# Designing a minibinder for an SRPBCC family protein

The target is an SRPBCC family protein from a Dehalococcoidia bacterium: MTTLTTKTIVATIDAPFGKVAADLAETFTYPEWGAEFFDGPLRQDSSGGLIVHLPAMGRDVQYRVETDLEHGIFDIFIAPLDGQFAPPLPVRLLRKDDGVDVLRTLIRLPEIPEEGWEQRIAAMERELQRFNQHHQG

The starting binder is: GFFFLAFEIIAYTLGSYEDYEEAYERLSERLEKIEEDGDDGDFEDYTDEQRERMLDLFNFLSNIIEHLEQ

Modelled complex:
Amino acid sequence: MTTLTTKTIVATIDAPFGKVAADLAETFTYPEWGAEFFDGPLRQDSSGGLIVHLPAMGRDVQYRVETDLEHGIFDIFIAPLDGQFAPPLPVRLLRKDDGVDVLRTLIRLPEIPEEGWEQRIAAMERELQRFNQHHQG
Amino acid sequence: GFFFLAFEIIAYTLGSYEDYEEAYERLSERLEKIEEDGDDGDFEDYTDEQRERMLDLFNFLSNIIEHLEQ
């Protein structure tokens, strides 16, 4: 059994908790967020999850988000179409006096080499910066 | 704003060298069309942010492919 490396990236958003939570819920559950890469129809499967088509990757995947807006909890579940869901990818919000922390935990799978892992972390930091900039305007 | 979940979708759904290679080729073709596109209206619809995400994903796939070749 291989112990997987994790990294939690934190971004502080200068906005009310409720707004940040609602914006994240929309970001994770609104299918149009992936249109630039994932130009396929979304459909609901028989168990209430989403099937997302990924034209750039040539396949469909299972996608589900479990959300508790009051407590800032978002658990993201991804699986191949014929596969089982892995443990969730967690996103958490923490209330602060001067804003909201967004905690995004990344999991390094075995096929990801160190350079790819470092690039993944940097890309997520840039994405969180974009999310923060959205709240400033 | 796009929360960049494409990495996780790739990592959790692609399981073989051939799968990663196919994804790399599809993304490479899209990137080439974006980079060529001075006159092509279809590709001027991408924002700088979208192009940056595509490049990040391309580099991610490249690193995995090189690793799996070893």

Every structure and binding outcome here is a computer prediction, and none has been measured in the lab.

Mutant 1. E8M+R26T+N63K alters the starting binder, our first working design. Glu8 forms salt bridges with target Arg104 and Arg120, Arg26 rests on target Ala56 through Gly58, and Asn63 hydrogen-bonds to target Gln119. Predicted binding goes down sharply. The model cannot place this mutant reliably. Removing an acid from between two arginines is a plausible cause, though the other changes may contribute.

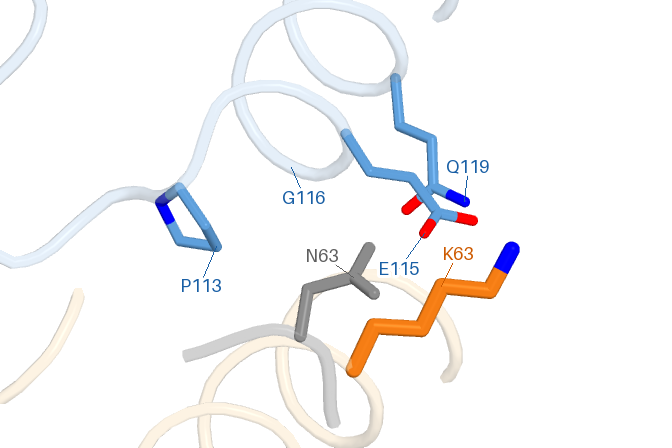
N63K overlaid on the earlier pose near target Glu115, Gly116 and Gln119, with the old side chain gray, the new one orange and the target's residues blue. In every panel, a dashed line is a polar contact in that particular model; a bond that most other predictions lack is treated as absent in the text.

Mutant 2. F2N+E49P+H67V replaces residues touching target Phe38, Arg130 and the Glu111/Pro113 loop, respectively. Given these changes, the model expects diminished binding. No trustworthy pose emerges. Two rings are gone and a proline enters a helix, so either packing or backbone shape could suffer.

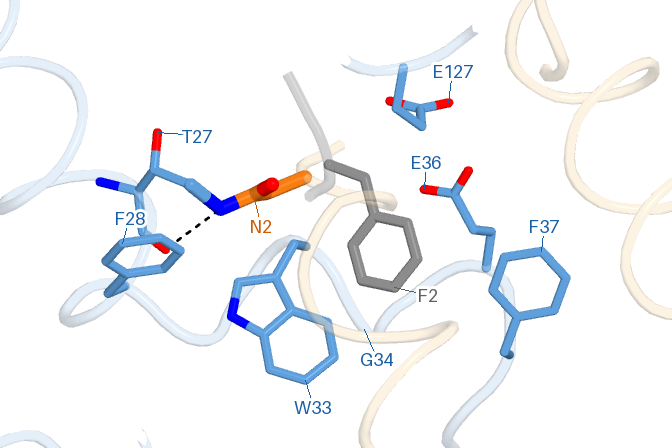
F2N with target Phe28, Trp33 and Phe37.

Mutant 3. In A23R+N59S+F60W, the original Ala23 sits against target Met57, Asn59 grazes target Gln119, and Phe60 leans on target Ile112. Modeling suggests that the binder loses affinity. Its position becomes uncertain, perhaps because arginine or tryptophan crowds a spot suited to something smaller.

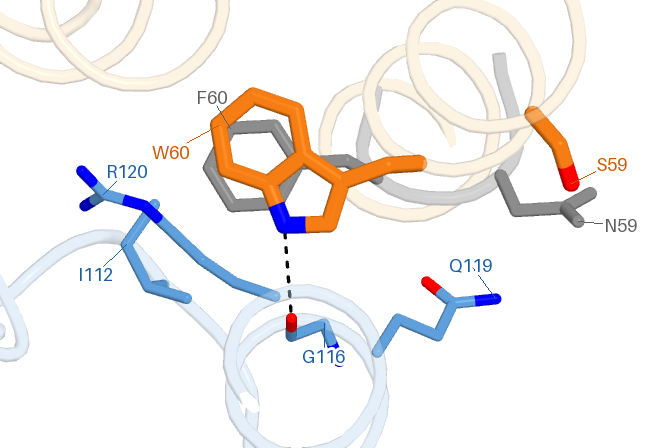
F60W and N59S with target Ile112, Gly116 and Gln119.

Mutant 4. A6F+E8W puts aromatics in place of Ala6, which touches target Phe38, and Glu8, the partner of target Arg104 and Arg120. The prediction flags a large affinity loss. Again there is no dependable pose. Both changes add bulk to the first helix, and tryptophan cannot supply the charge that position 8 seems to need.

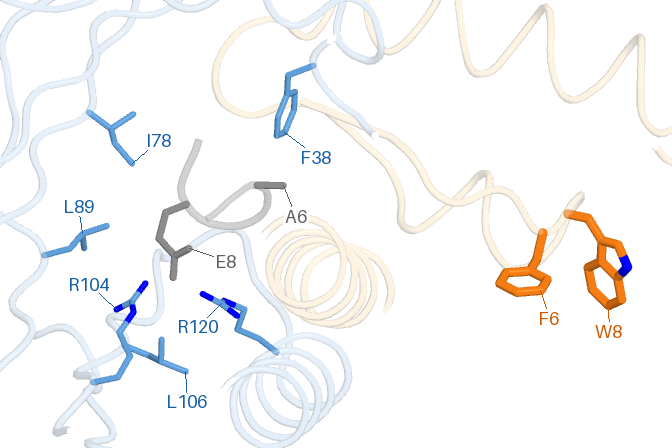
E8W and A6F overlaid on the earlier pose, with target Phe38, Leu89, Arg104 and Arg120.

Mutant 5. F4E+E8S+A11V changes Phe4, which lies on target Met124 and Glu127, the salt-bridging Glu8, and Ala11, which meets target Leu109. The combination greatly impairs modeled binding, leaving the placement unresolved. Large, medium and small neutral residues at position 8 have now all accompanied steep losses, which points to charge, although none comes alone. The new Glu4 might also repel target Glu127.

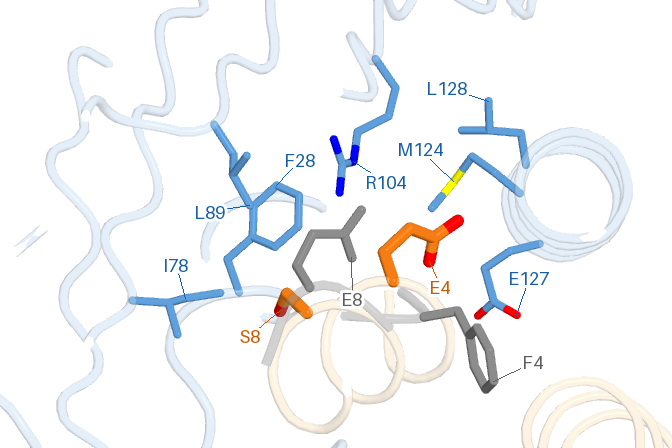
F4E and E8S overlaid on the earlier pose, with target Arg104, Met124 and Glu127.

Mutant 6. L5Y+N59G replaces Leu5, nestled among target Phe28, Trp33, Tyr63 and Ile76, and Asn59, at the fringe of target Gln119. The predicted effect on binding is unfavorable. Without a credible pose, we can only guess that tyrosine overfills the hydrophobic site or that glycine loosens the third helix.

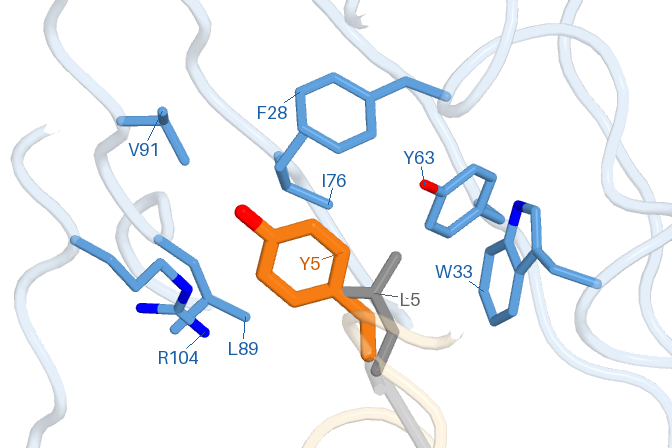
L5Y with target Phe28, Trp33, Tyr63 and Ile76.

Mutant 7. A11S+L14V changes Ala11, against target Leu109, and Leu14, against target Met57 and Arg59. Predicted binding goes up, and this becomes the working design. Ser11 brushes target Leu109, Glu111, Ile112 and Arg120, while Val14 keeps the contact with Met57. A small hydroxyl may suit the partly charged surroundings of position 11, but these light contacts do not clearly explain the gain.

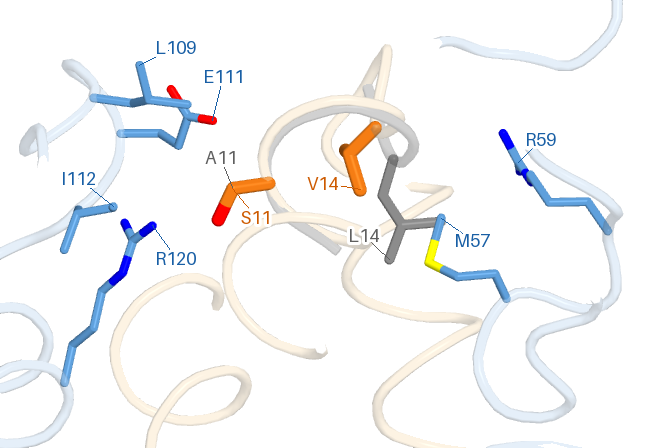
A11S and L14V with target Met57, Arg59, Leu109 and Arg120.

Mutant 8. In G15F+E22R+R53Q, Gly15 starts with no lasting contact and Glu22 only skims target Ala56. Arg53 pairs with target Glu36 and Glu127 but also sits near the like-charged Arg130. The model expects greatly improved binding, so all three changes carry forward.

Phe15 now covers target Leu54, Met57, Arg59 and Val61, and Arg22 hydrogen-bonds to the target's Met57 backbone. Gln53 gives up the salt bridges and only grazes the target. Burying a hydrophobic patch, adding a hydrogen bond and relieving repulsion could each help, and their shares cannot be separated.

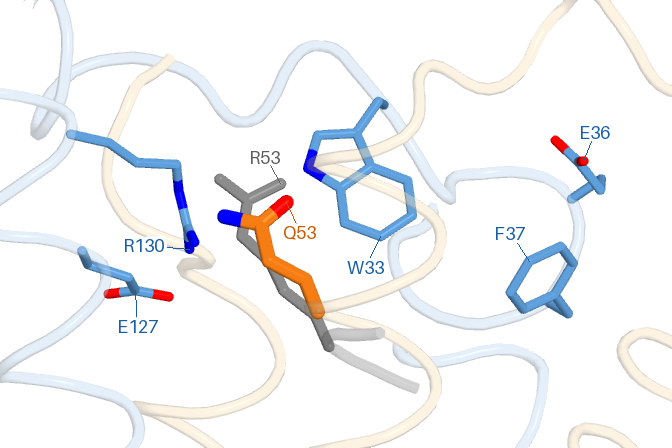
R53Q with target Glu36, Glu127 and Arg130.

Mutant 9. In F3I+Y46S+I64V, the outgoing Phe3 is surrounded by target residues including Leu24, Phe28, Met124, Leu128 and Phe131. Tyr46 lightly touches target Glu36 and Phe37, and Ile64 meets target Ile112 and Pro113. Modeling suggests that the binder loses much of its affinity. Ile3 merely brushes target Trp33, Ser46 makes no lasting contact, and Val64 sits loosely. Vacating the hydrophobic pocket around Phe3 looks like the main cost.

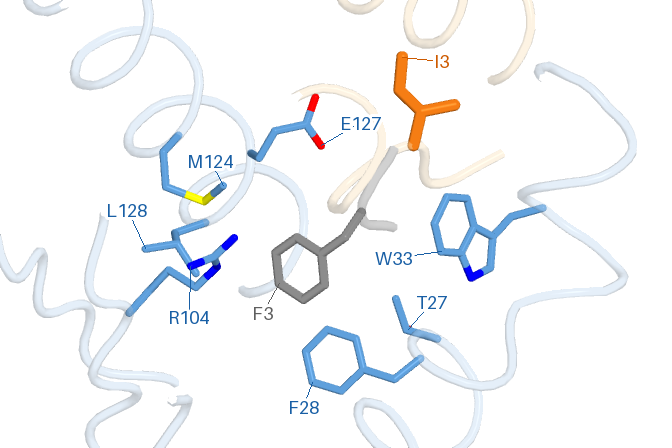
F3I with target Phe28, Trp33, Met124 and Leu128.

Mutant 10. F7Y+F15M+D19T changes Phe7, on target Arg120 and Ala123, Phe15, on the patch around target Met57, and Asp19, salt-bridged to target Arg59. The prediction flags a large drop in affinity. Tyr7 keeps only Arg120, Met15 scarcely reaches Arg59, and Thr19 trades the salt bridge for contact with Met57. Losing both the ring and the acid probably weakens the hold on this target loop.

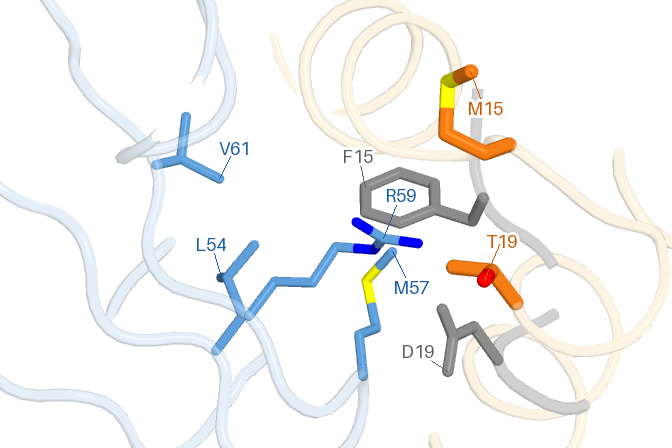
F15M and D19T with target Leu54, Met57, Arg59 and Val61.

Mutant 11. G1S+R26Y+N63F replaces Gly1, which has no regular partner, Arg26, which touches target Phe37 and Ala56 and hydrogen-bonds to the Pro55 backbone, and Asn63, on target Glu115 and Gly116. The trio improves modeled binding and joins the working design. Ser1 grazes target Thr27, Tyr26 rests on Ala56, and Phe63 keeps the same neighbors. A flat ring may lie well over Gly116, which has no side chain, but the contacts do not single out a cause.

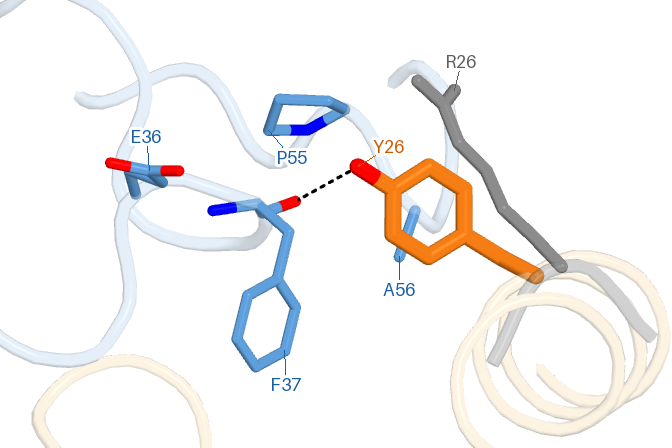
R26Y with target Phe37, Pro55 and Ala56.

Mutant 12. L5I+Q50K changes Leu5, now against target Pro31, and Gln50, which has no consistent contact. The predicted effect on binding is about nil, and the working design stands. Ile5 touches target Phe28, Pro31, Phe38 and Tyr63, and Lys50 reaches target Trp33, while the binder's Ala6 loses Phe38. Isoleucine may fit where tyrosine seemed not to because it preserves leucine's size and greasiness.

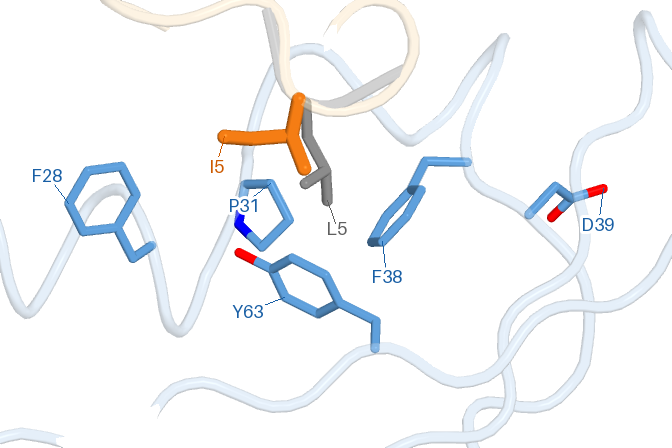
L5I with target Phe28, Pro31, Phe38 and Tyr63.

Mutant 13. D19E+D48P changes Asp19, the partner of target Arg59, and Asp48, which has no steady partner. Predicted binding stays put, so neither change is kept. Glu19 preserves the salt bridge and adds contact with target Met57, while Pro48 stays clear of the target. Charge appears to matter more than length at position 19.

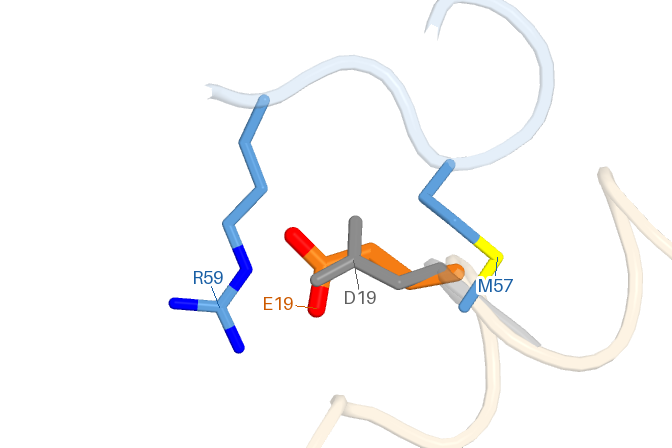
D19E with target Met57 and Arg59.

Mutant 14. S1L+F63V replaces Ser1, just touching target Thr27, and Phe63, lying over target Glu115 and Gly116. The model expects greatly diminished binding. Leu1 settles on target Thr27 and Phe131, but the binder's Phe3 loses target Thr27 and Arg104. Val63 reaches only Glu115. The leucine may disturb the Phe3 anchor, or valine may be too short to cover Gly116.

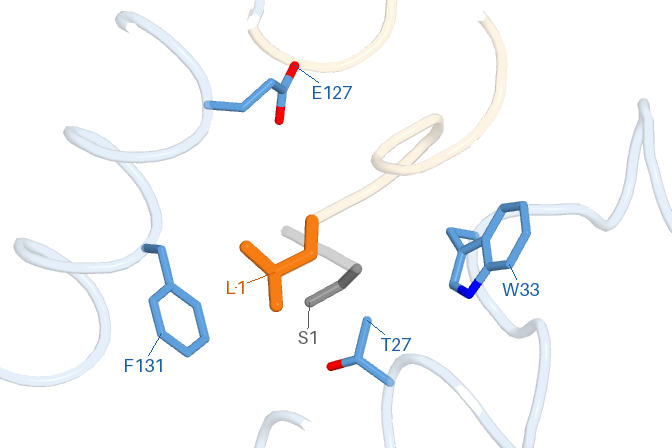
S1L with target Thr27, Glu127 and Phe131.

Mutant 15. N59L+I64V changes Asn59, against target Gln119, and Ile64, against target Ile112. Modeling suggests that the binder retains its affinity, and the working design is unchanged. Leu59 still meets Gln119, while Val64 only skims target Glu111 and Pro113. Both sites seem forgiving, which supports blaming mutant 9 on its other changes.

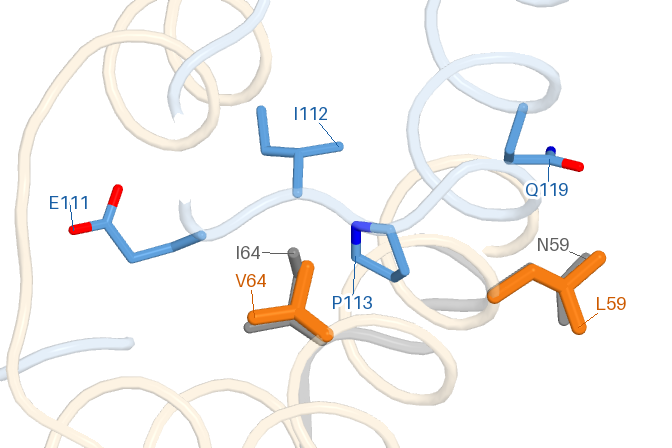
I64V and N59L with target Glu111, Ile112, Pro113 and Gln119.

Mutant 16. In E8D+A23V+I64V, Glu8 begins against target Leu89 and salt-bridged to Arg104. Ala23 touches target Ala56 and Met57, with a backbone hydrogen bond to Ala56, and Ile64 meets target Ile112. The prediction flags an affinity loss. Asp8 pairs with both target Arg104 and Arg120, Val64 is again loose, and Val23 keeps Met57 but loses Ala56 and the hydrogen bond. As with arginine earlier, extra bulk at position 23 may prevent a close backbone approach.

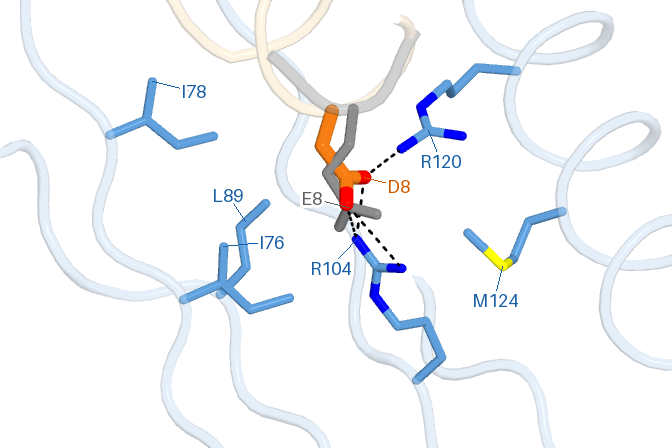
E8D with target Leu89, Arg104 and Arg120.

Mutant 17. E8D+T13V changes Glu8, on target Leu89 and Arg104, and Thr13, on target Pro80. The pair hardly moves modeled binding and is not adopted. Asp8 again bridges target Arg104 and Arg120, and Val13 touches target Ile78 as well as Pro80. Either acid seems to serve at position 8, making A23V the likeliest source of mutant 16's loss.

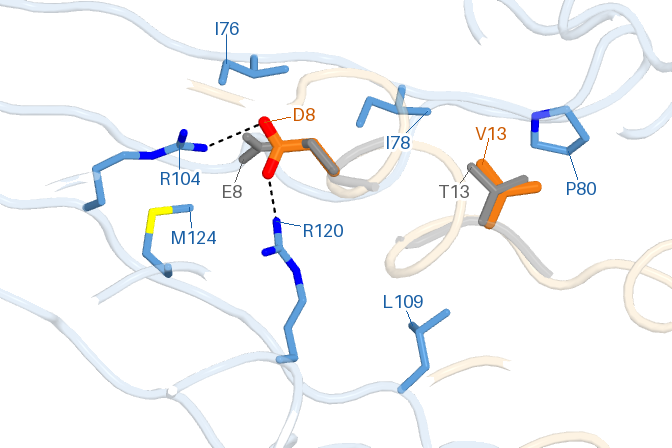
E8D and T13V with target Ile78, Pro80, Arg104 and Arg120.

Mutant 18. A6N+F63Y replaces Ala6, against target Phe38, and Phe63, over target Glu115 and Gly116. The predicted effect on binding is strongly unfavorable. Asn6 touches target Phe37 and Phe38, and Tyr63 adds target Gln119, while binder Phe3 and Ser11 lose target Arg104 and Arg120, respectively. A polar amide may sit poorly against those rings, or the new hydroxyl may be unwelcome. The contacts do not settle which.

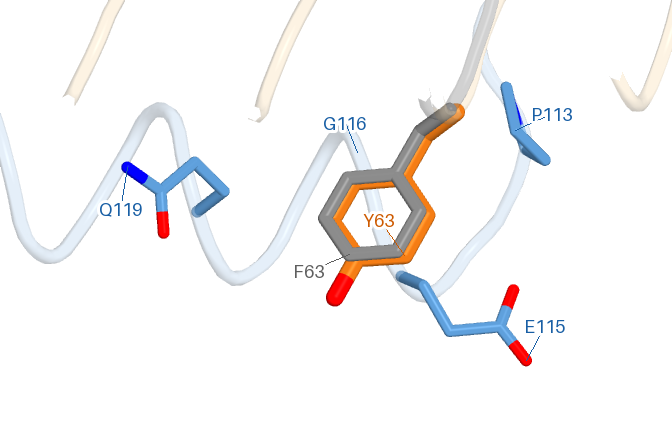
F63Y with target Glu115, Gly116 and Gln119.

The best design overall is mutant 11, predicted to bind far better than the start and with a confidently modeled interface. It carries G1S+A11S+L14V+G15F+E22R+R26Y+R53Q+N63F.

Its sequence is: SFFFLAFEIISYTVFSYEDYERAYEYLSERLEKIEEDGDDGDFEDYTDEQREQMLDLFNFLSFIIEHLEQ

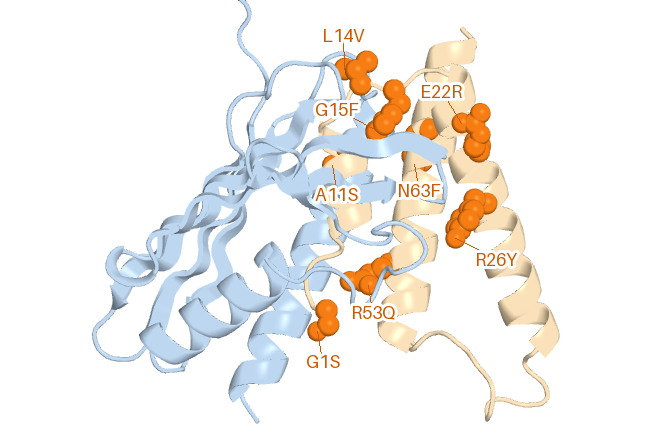
The final complex, with the target pale blue, the binder pale orange and the side chains that differ from the start as orange spheres.

So what does this target want? Because changes always come in groups, each preference is an inference. The predictions favor phenylalanine at binder position 3, in the pocket lined by target Leu24, Met124, Leu128 and Phe131, at 15, over target Met57 and Val61, and at 63, across target Gly116. They also favor acids at position 8, facing target Arg104, and 19, facing target Arg59. Aspartate or glutamate appears to do at either.

Elsewhere on the binder, the models prefer alanine at 6 and 23, leucine or isoleucine at 5, and a small residue such as serine at 11, which hydrogen-bonds to target Arg120 in the final complex. Arginine at 22 can reach the target's Met57 backbone, and neutral glutamine at 53 avoids repelling target Arg130. Positions 13, 48, 50 and 64 tolerate the substitutions tried, and 59 accepts leucine.

The predictions argue against neutralizing the two acids, replacing the anchoring phenylalanines, even with tyrosine at 63, or enlarging the close-fitting alanines. A new contact alone is no reason to keep a change, since several mutants gain one without any rise in predicted affinity.